Interviewer: What is the target, and where does the binder sit on it?

Designer: It is a MerR family transcriptional regulator from Lactobacillaceae, possibly just one domain of it. The site is mostly helical, with tyrosines and aliphatic side chains bordered by charged ones, several of them arginines. All structures and binding effects here are computed from modelled interfaces, not measured.

Interviewer: The target sequence is: MNIKEASERTGVSSAAIRYYEKEGLIPSIDRTENGNRDIDDRILRRIRFATQMRAAGMTIENLRRYIQLFDAQEDNTKEQIALLKTQLAEMEEKRDDLQSAIDHLKYKLDHFYDHMETTEEELREIERQHAAQVDNESNATDDEFKY

The starting minibinder, 72 residues long, is: SNESPEDSEARKDRIMSLLILFDSLIGRIRAAPELDQDLVAQARVTIDKAEGLGFEDPDDLRDLLQSVMGAF

How do they meet?

Designer: The binder's first helix lies across the site, joined by a loop and the beginning of its third helix. Each round makes one or more swaps in the working design, meaning the best so far, and is compared with it.

Interviewer: What does D13E do, in the binder's first helix?

Designer: It is predicted to be harmful. Both acids form a salt bridge with target R54 and a hydrogen bond to the backbone of target I60. The longer glutamate also reaches target T59 but gives up a backbone hydrogen bond to R54, which may be the cost in this setting. Aspartate stays.

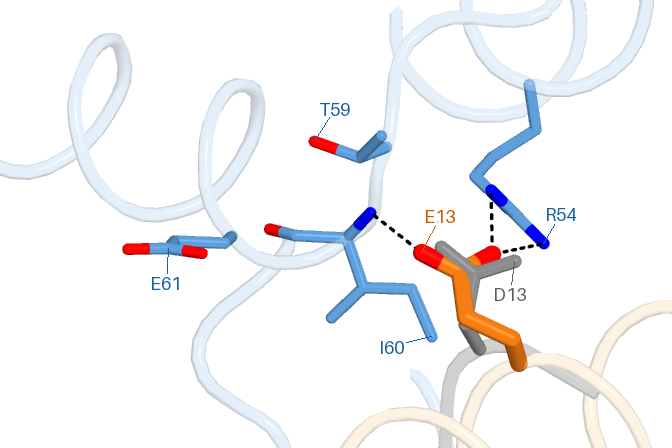
Binder swap D13E beside target R54, T59, I60 and E61, with the old side chain gray, the new one orange and target residues blue. Each close-up shows one of several predicted models, with close polar atoms joined by dashes; a bond that most other predictions lack is treated as absent in the text.

Interviewer: And K12A, next door?

Designer: The calculation finds it harmless. Lysine pairs with target E23 and rests against I60, but also sits near the target's positive R64. Alanine only grazes them. Losing an attraction and a repulsion together may roughly cancel, and the working design keeps lysine.

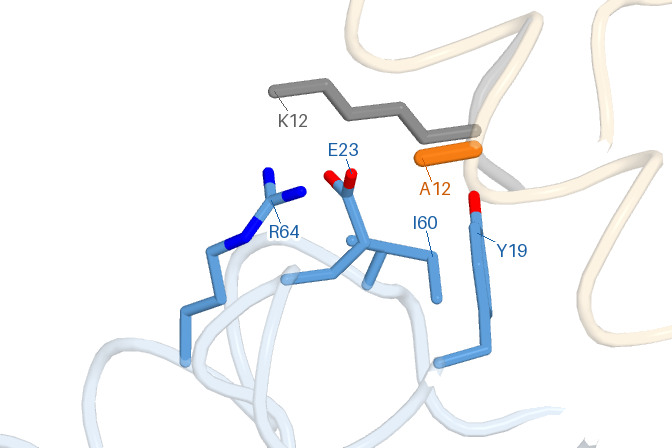
Binder swap K12A with target Y19, E23, I60 and R64.

Interviewer: What about P58V, in the third helix?

Designer: That is expected to enhance affinity, and it joins the working design. Neither residue has a lasting contact with the target. Elsewhere, binder D13 gains contact with target T59, while binder E9 approaches the like-charged target E61. Replacing a rigid proline might adjust how the binder sits, but the contacts offer no clear explanation.

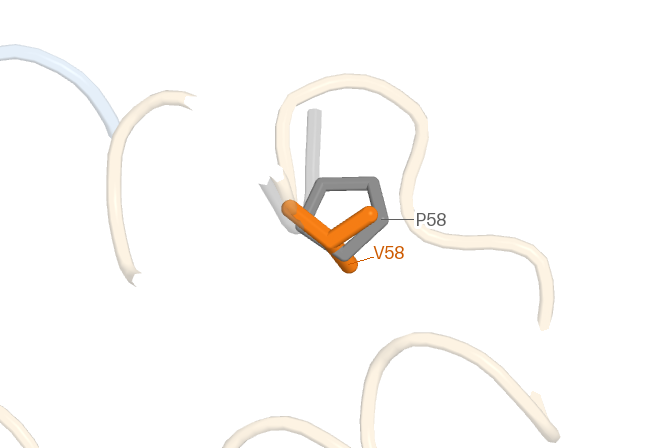
Binder swap P58V, with no target residue near enough to draw.

Interviewer: How does D60F fare, in the same helix?

Designer: It is disfavored by the calculation, so aspartate remains. Its salt bridge with target R18 gives way to a ring lying against that arginine. Aromatic rings can interact well with arginine, but here the opposite charge appears to be worth more.

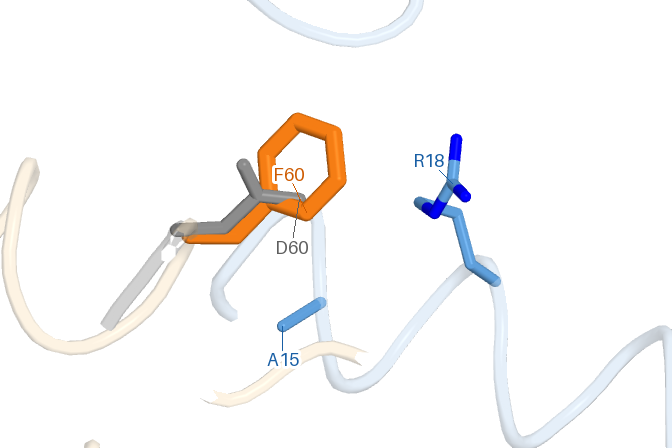
Binder swap D60F beside target A15 and R18.

Interviewer: Suppose D13E comes together with Q66E, in the third helix.

Designer: The pair is predicted to be harmless, with no gain, and is not adopted. This time glutamate reproduces the aspartate's contacts, including the backbone hydrogen bond to target R54, which may be why it is tolerated. Binder position 66 stays clear of the target either way, and its separate effect is unknown.

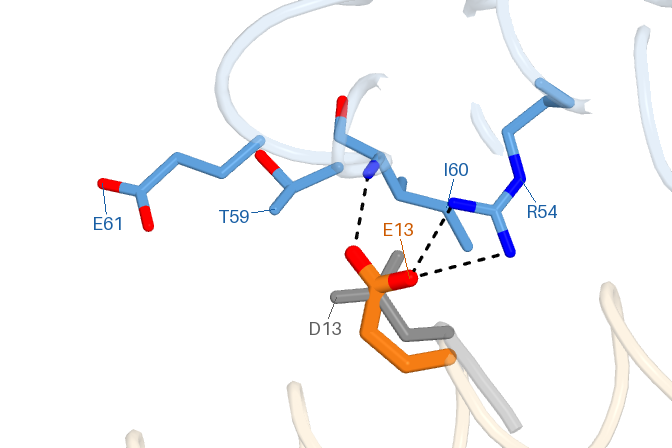
Binder swap D13E among target R54, T59, I60 and E61.

Interviewer: What happens with G70R, near the end of the third helix?

Designer: Predicted affinity is essentially unchanged, and glycine stays. Neither residue settles against the target, so the added positive charge has no steady partner there.

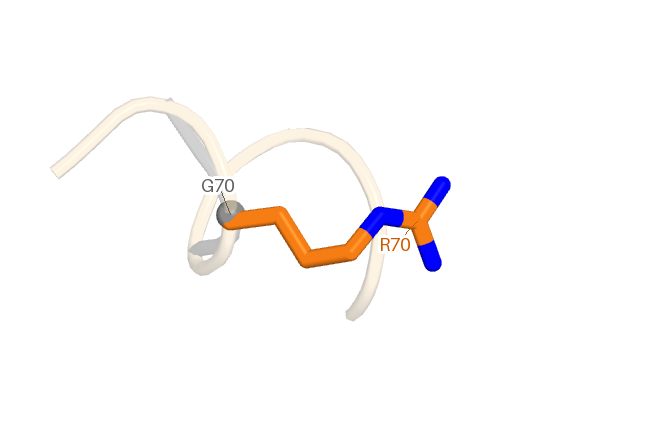
Binder swap G70R, with no target residue in drawing range.

Interviewer: Back in the first helix, what of M16F with L19F?

Designer: Together they are expected to reduce affinity greatly, and both are dropped. Binder M16 nestles among target Y19, Y20, R54 and I60, while binder L19 lies against target A16 and Y19. The rings keep those neighbors, and F16 adds target E23 and L25, but binder E56 loses its salt bridge to target K22. Bulky, rigid rings may disturb the fit, though neither swap can be blamed alone.

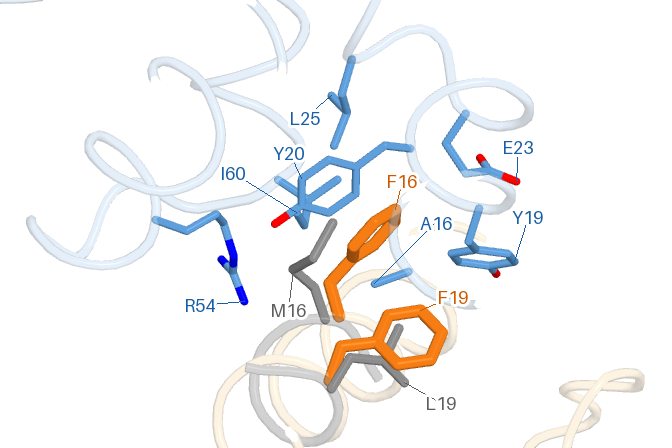
Binder swaps M16F and L19F with target A16, Y19, Y20, E23, L25, R54 and I60.

Interviewer: And D13V?

Designer: It is predicted to be very harmful, so aspartate is retained. The modelled complex is too uncertain for valine's contacts to be described. Chemically, valine cannot replace the acid's salt bridge to target R54 or its side-chain hydrogen bonding, and its branched shape suits helices poorly. Either could contribute.

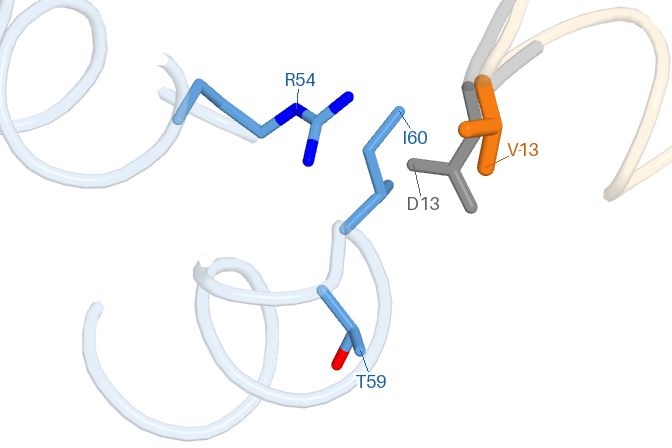
Binder swap D13V with target R54, T59 and I60.

Interviewer: What does F55Y do, in the binder's loop?

Designer: The calculation strongly disfavors it. Phenylalanine touches target A15 and Y19, whereas tyrosine keeps only Y19, and binder D57 loses a salt bridge to target R18. The added hydroxyl needs room and a polar partner, so it may displace the loop from this nonpolar patch. Phenylalanine stays.

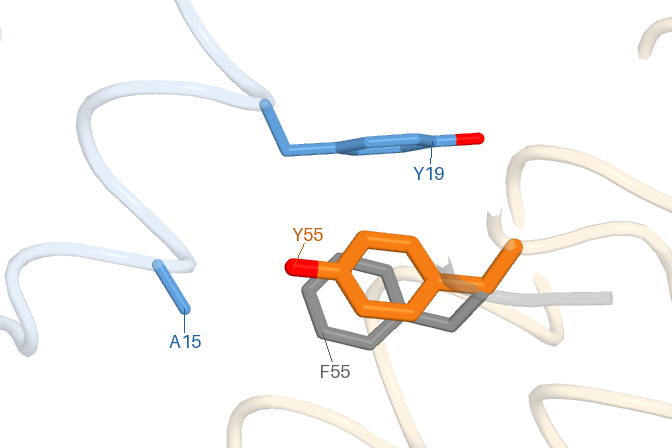
Binder swap F55Y beside target A15 and Y19.

Interviewer: How about D7E, early in the first helix?

Designer: It comes out neutral in the calculation and is left aside. The charge is the same, and neither acid holds a contact with the target, so the extra length probably has little to act on.

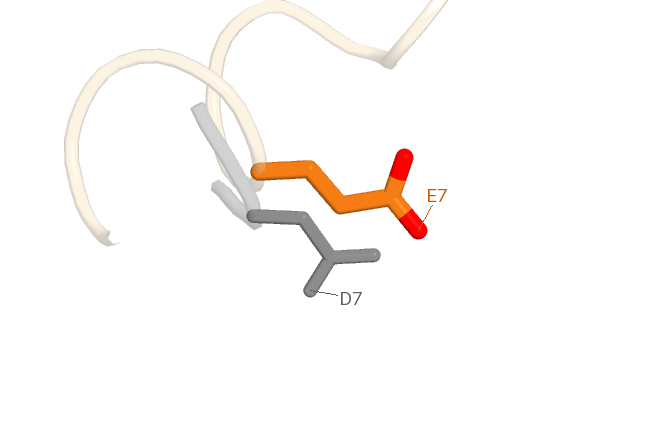
Binder swap D7E, with no target residue close enough to show.

Interviewer: What about S17D in the first helix, with A50L in the binder's second?

Designer: This pair is predicted to be helpful, and both enter the working design. Serine's hydrogen bond to target R54 becomes a salt bridge, while the new leucine has no steady target contact. Binder M16 also shifts, leaving target Y19 and meeting the target's L25 and A50. Charge pairing is a plausible reason for the gain, but leucine could matter through the binder's own fold, and the round doesn't separate them.

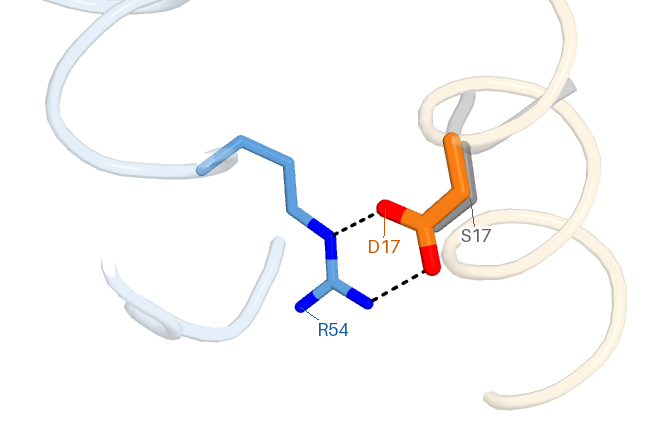
Binder swap S17D beside target R54.

Interviewer: What follows from M16Q?

Designer: A large reduction in affinity is expected, so methionine stays. It sits in a mostly nonpolar pocket formed by target Y20, L25, A50, R54, I60 and L63. Glutamine gains a hydrogen bond to R54 but loses L25, A50 and L63. Although similar in length, its polar amide is probably costly to bury there.

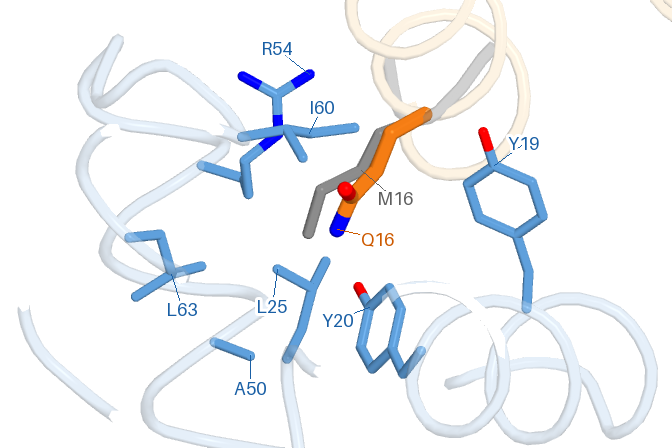
Binder swap M16Q among target Y19, Y20, L25, A50, R54, I60 and L63.

Interviewer: And I20M, a turn further along?

Designer: That one is predicted to be harmless, but it isn't carried forward. Isoleucine leans on target T51 and R54, and methionine on R54 and A55. This spot seems able to accept either hydrophobic shape, with some rearrangement around binder M16.

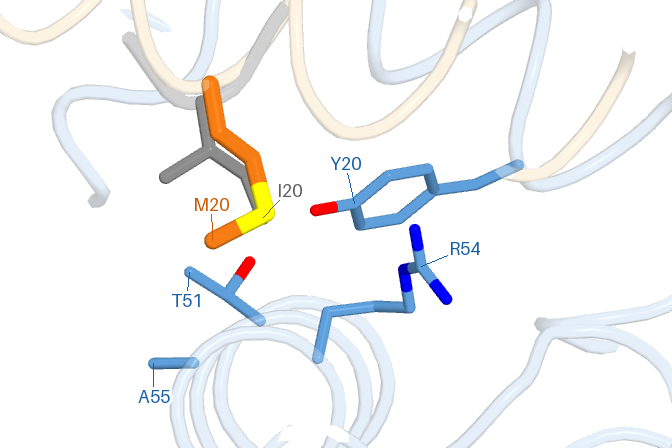
Binder swap I20M with target Y20, T51, R54 and A55.

Interviewer: How do I15F in the first helix and D57I in the loop fare together?

Designer: They are disfavored by the calculation, and neither is kept. Binder position 15 touches target Y19 with either side chain. Position 57 trades its salt bridge to target R18 for contact with target A15, which binder F55 then no longer reaches. The loop changes suggest a cause, though a cost from I15F can't be excluded.

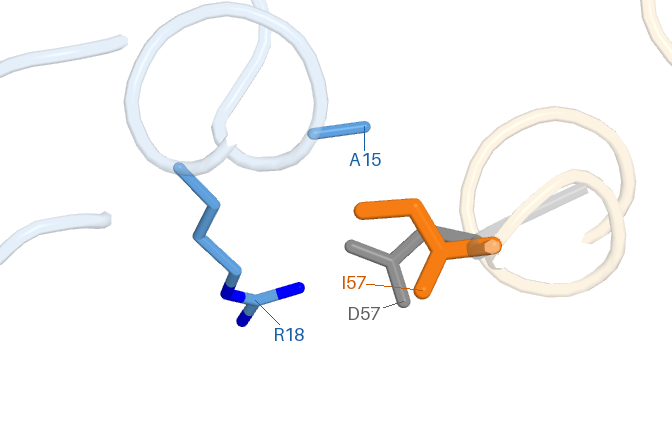
Binder swap D57I beside target A15 and R18.

Interviewer: What about L61I, in the third helix?

Designer: Expected affinity stays about level, and leucine remains. It rests against target A15, which isoleucine only brushes. Loosening that contact apparently costs little when the side chain stays hydrophobic.

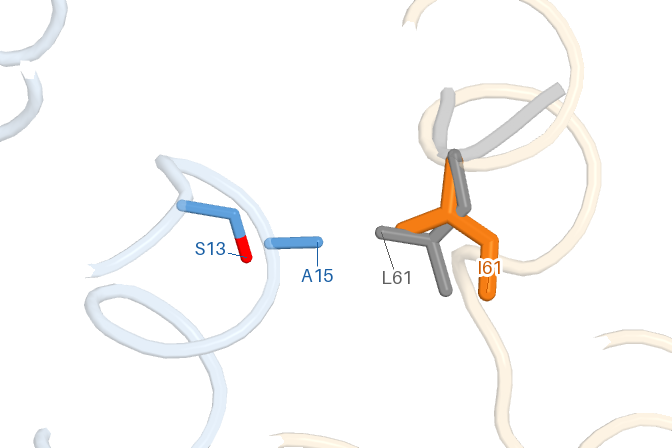
Binder swap L61I near target S13 and A15.

Interviewer: Take E9R with D17F, both in the first helix.

Designer: The combination is predicted to be very harmful, so both acids stay. Binder E9 pairs with target R64, and binder D17 with target R54. The new arginine instead lies against target E61 without forming a salt bridge, and the phenylalanine scarcely reaches R54. Removing acids that face a basic surface likely explains the loss, but each swap's share is unknown.

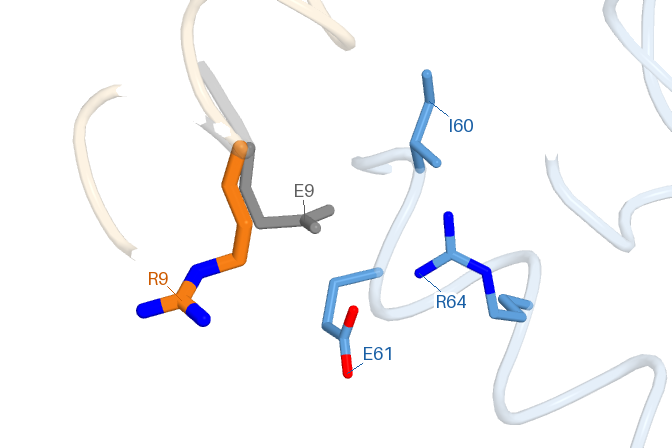
Binder swap E9R with target I60, E61 and R64.

Interviewer: What does I15L do?

Designer: It is harmless by the calculation, though not adopted. Leucine meets target Y19 just as isoleucine does, suggesting that either aliphatic shape can cover the ring. Binder D13 loses its packing against target R54 and its hydrogen bond to target I60, with no evident net penalty.

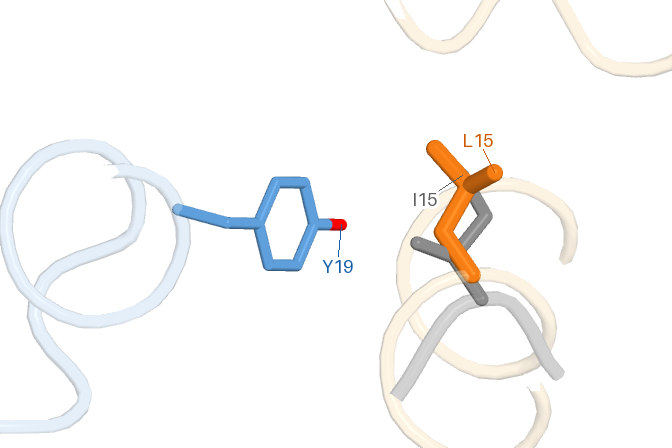
Binder swap I15L beside target Y19.

Interviewer: And D23P, further down that helix?

Designer: It is expected to reduce affinity sharply, and aspartate is kept. The acid sits against target V12 and S13, hydrogen bonding to both the backbone and side chain of S13. Proline makes neither bond and only skims that target loop. It may also distort the helix, which would fit the contacts lost at binder M16, I20 and L61.

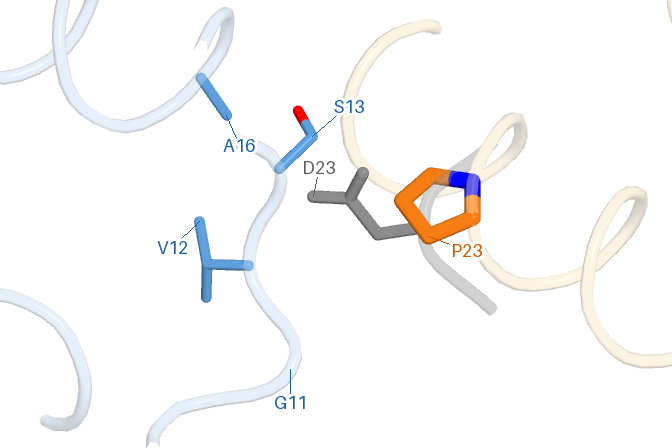
Binder swap D23P with target G11, V12, S13 and A16.

Interviewer: What does D13E do in the present working design?

Designer: Here it is favored by the calculation and is adopted. By now the aspartate touches target R54 but no longer forms a salt bridge with it. Glutamate restores that bridge, adds target T59 and keeps the hydrogen bond to the backbone of target I60. Binder E9 and K12 also close in on I60 as binder M16 leaves it. The same swap is predicted to be harmful in the starting design and harmless alongside Q66E, so its reach seems useful only in some surroundings, perhaps once binder D17 also engages R54.

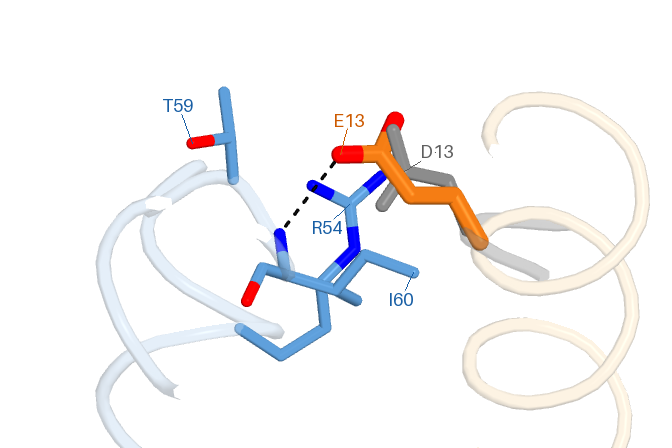
Binder swap D13E beside target R54, T59 and I60.

Interviewer: Which design comes out best overall?

Designer: The one carrying D13E, S17D, A50L and P58V. The calculation favors it by a large margin over the start, and its interface is predicted with confidence. Its sequence is: SNESPEDSEARKERIMDLLILFDSLIGRIRAAPELDQDLVAQARVTIDKLEGLGFEDVDDLRDLLQSVMGAF

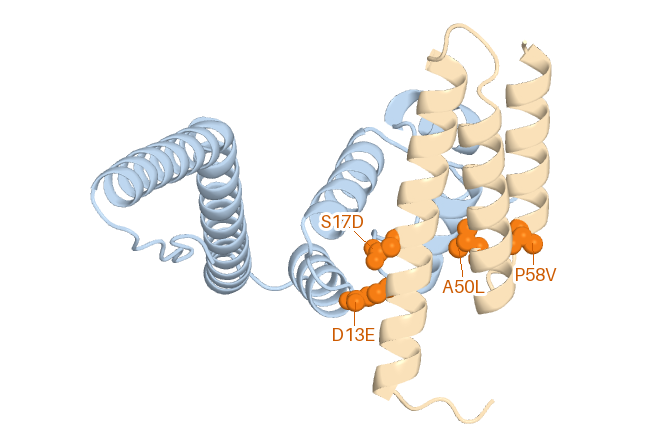
The whole final complex, with the target pale blue, the binder pale orange and side chains that differ from the start as orange spheres.

Interviewer: So what does this target want from a binder?

Designer: The predictions favor a nonpolar center bordered by acids. At the center, binder position 16 suits a flexible, hydrophobic methionine that reaches among target Y20, L25 and L63, and binder position 55 suits phenylalanine against target A15 and Y19. Binder positions 15, 20 and 61 are more forgiving, each accepting a similar hydrophobic side chain.

Around them, the favored design places binder E13 and D17 at target R54, binder D57 and D60 at target R18, binder E9 at target R64 and binder E56 at target K22. Binder D23 hydrogen bonds to target S13. The preferred acid at position 13 depends on the rest of the binder, so both lengths deserve a fresh comparison after other swaps.

The predictions argue against trading interface acids for hydrophobic residues, putting proline at position 23, adding polar groups at 16 or 55, or placing aromatic rings at 16 and 19 together. They favor keeping the center snug and nonpolar, with an acid within reach of each arginine at the target's site.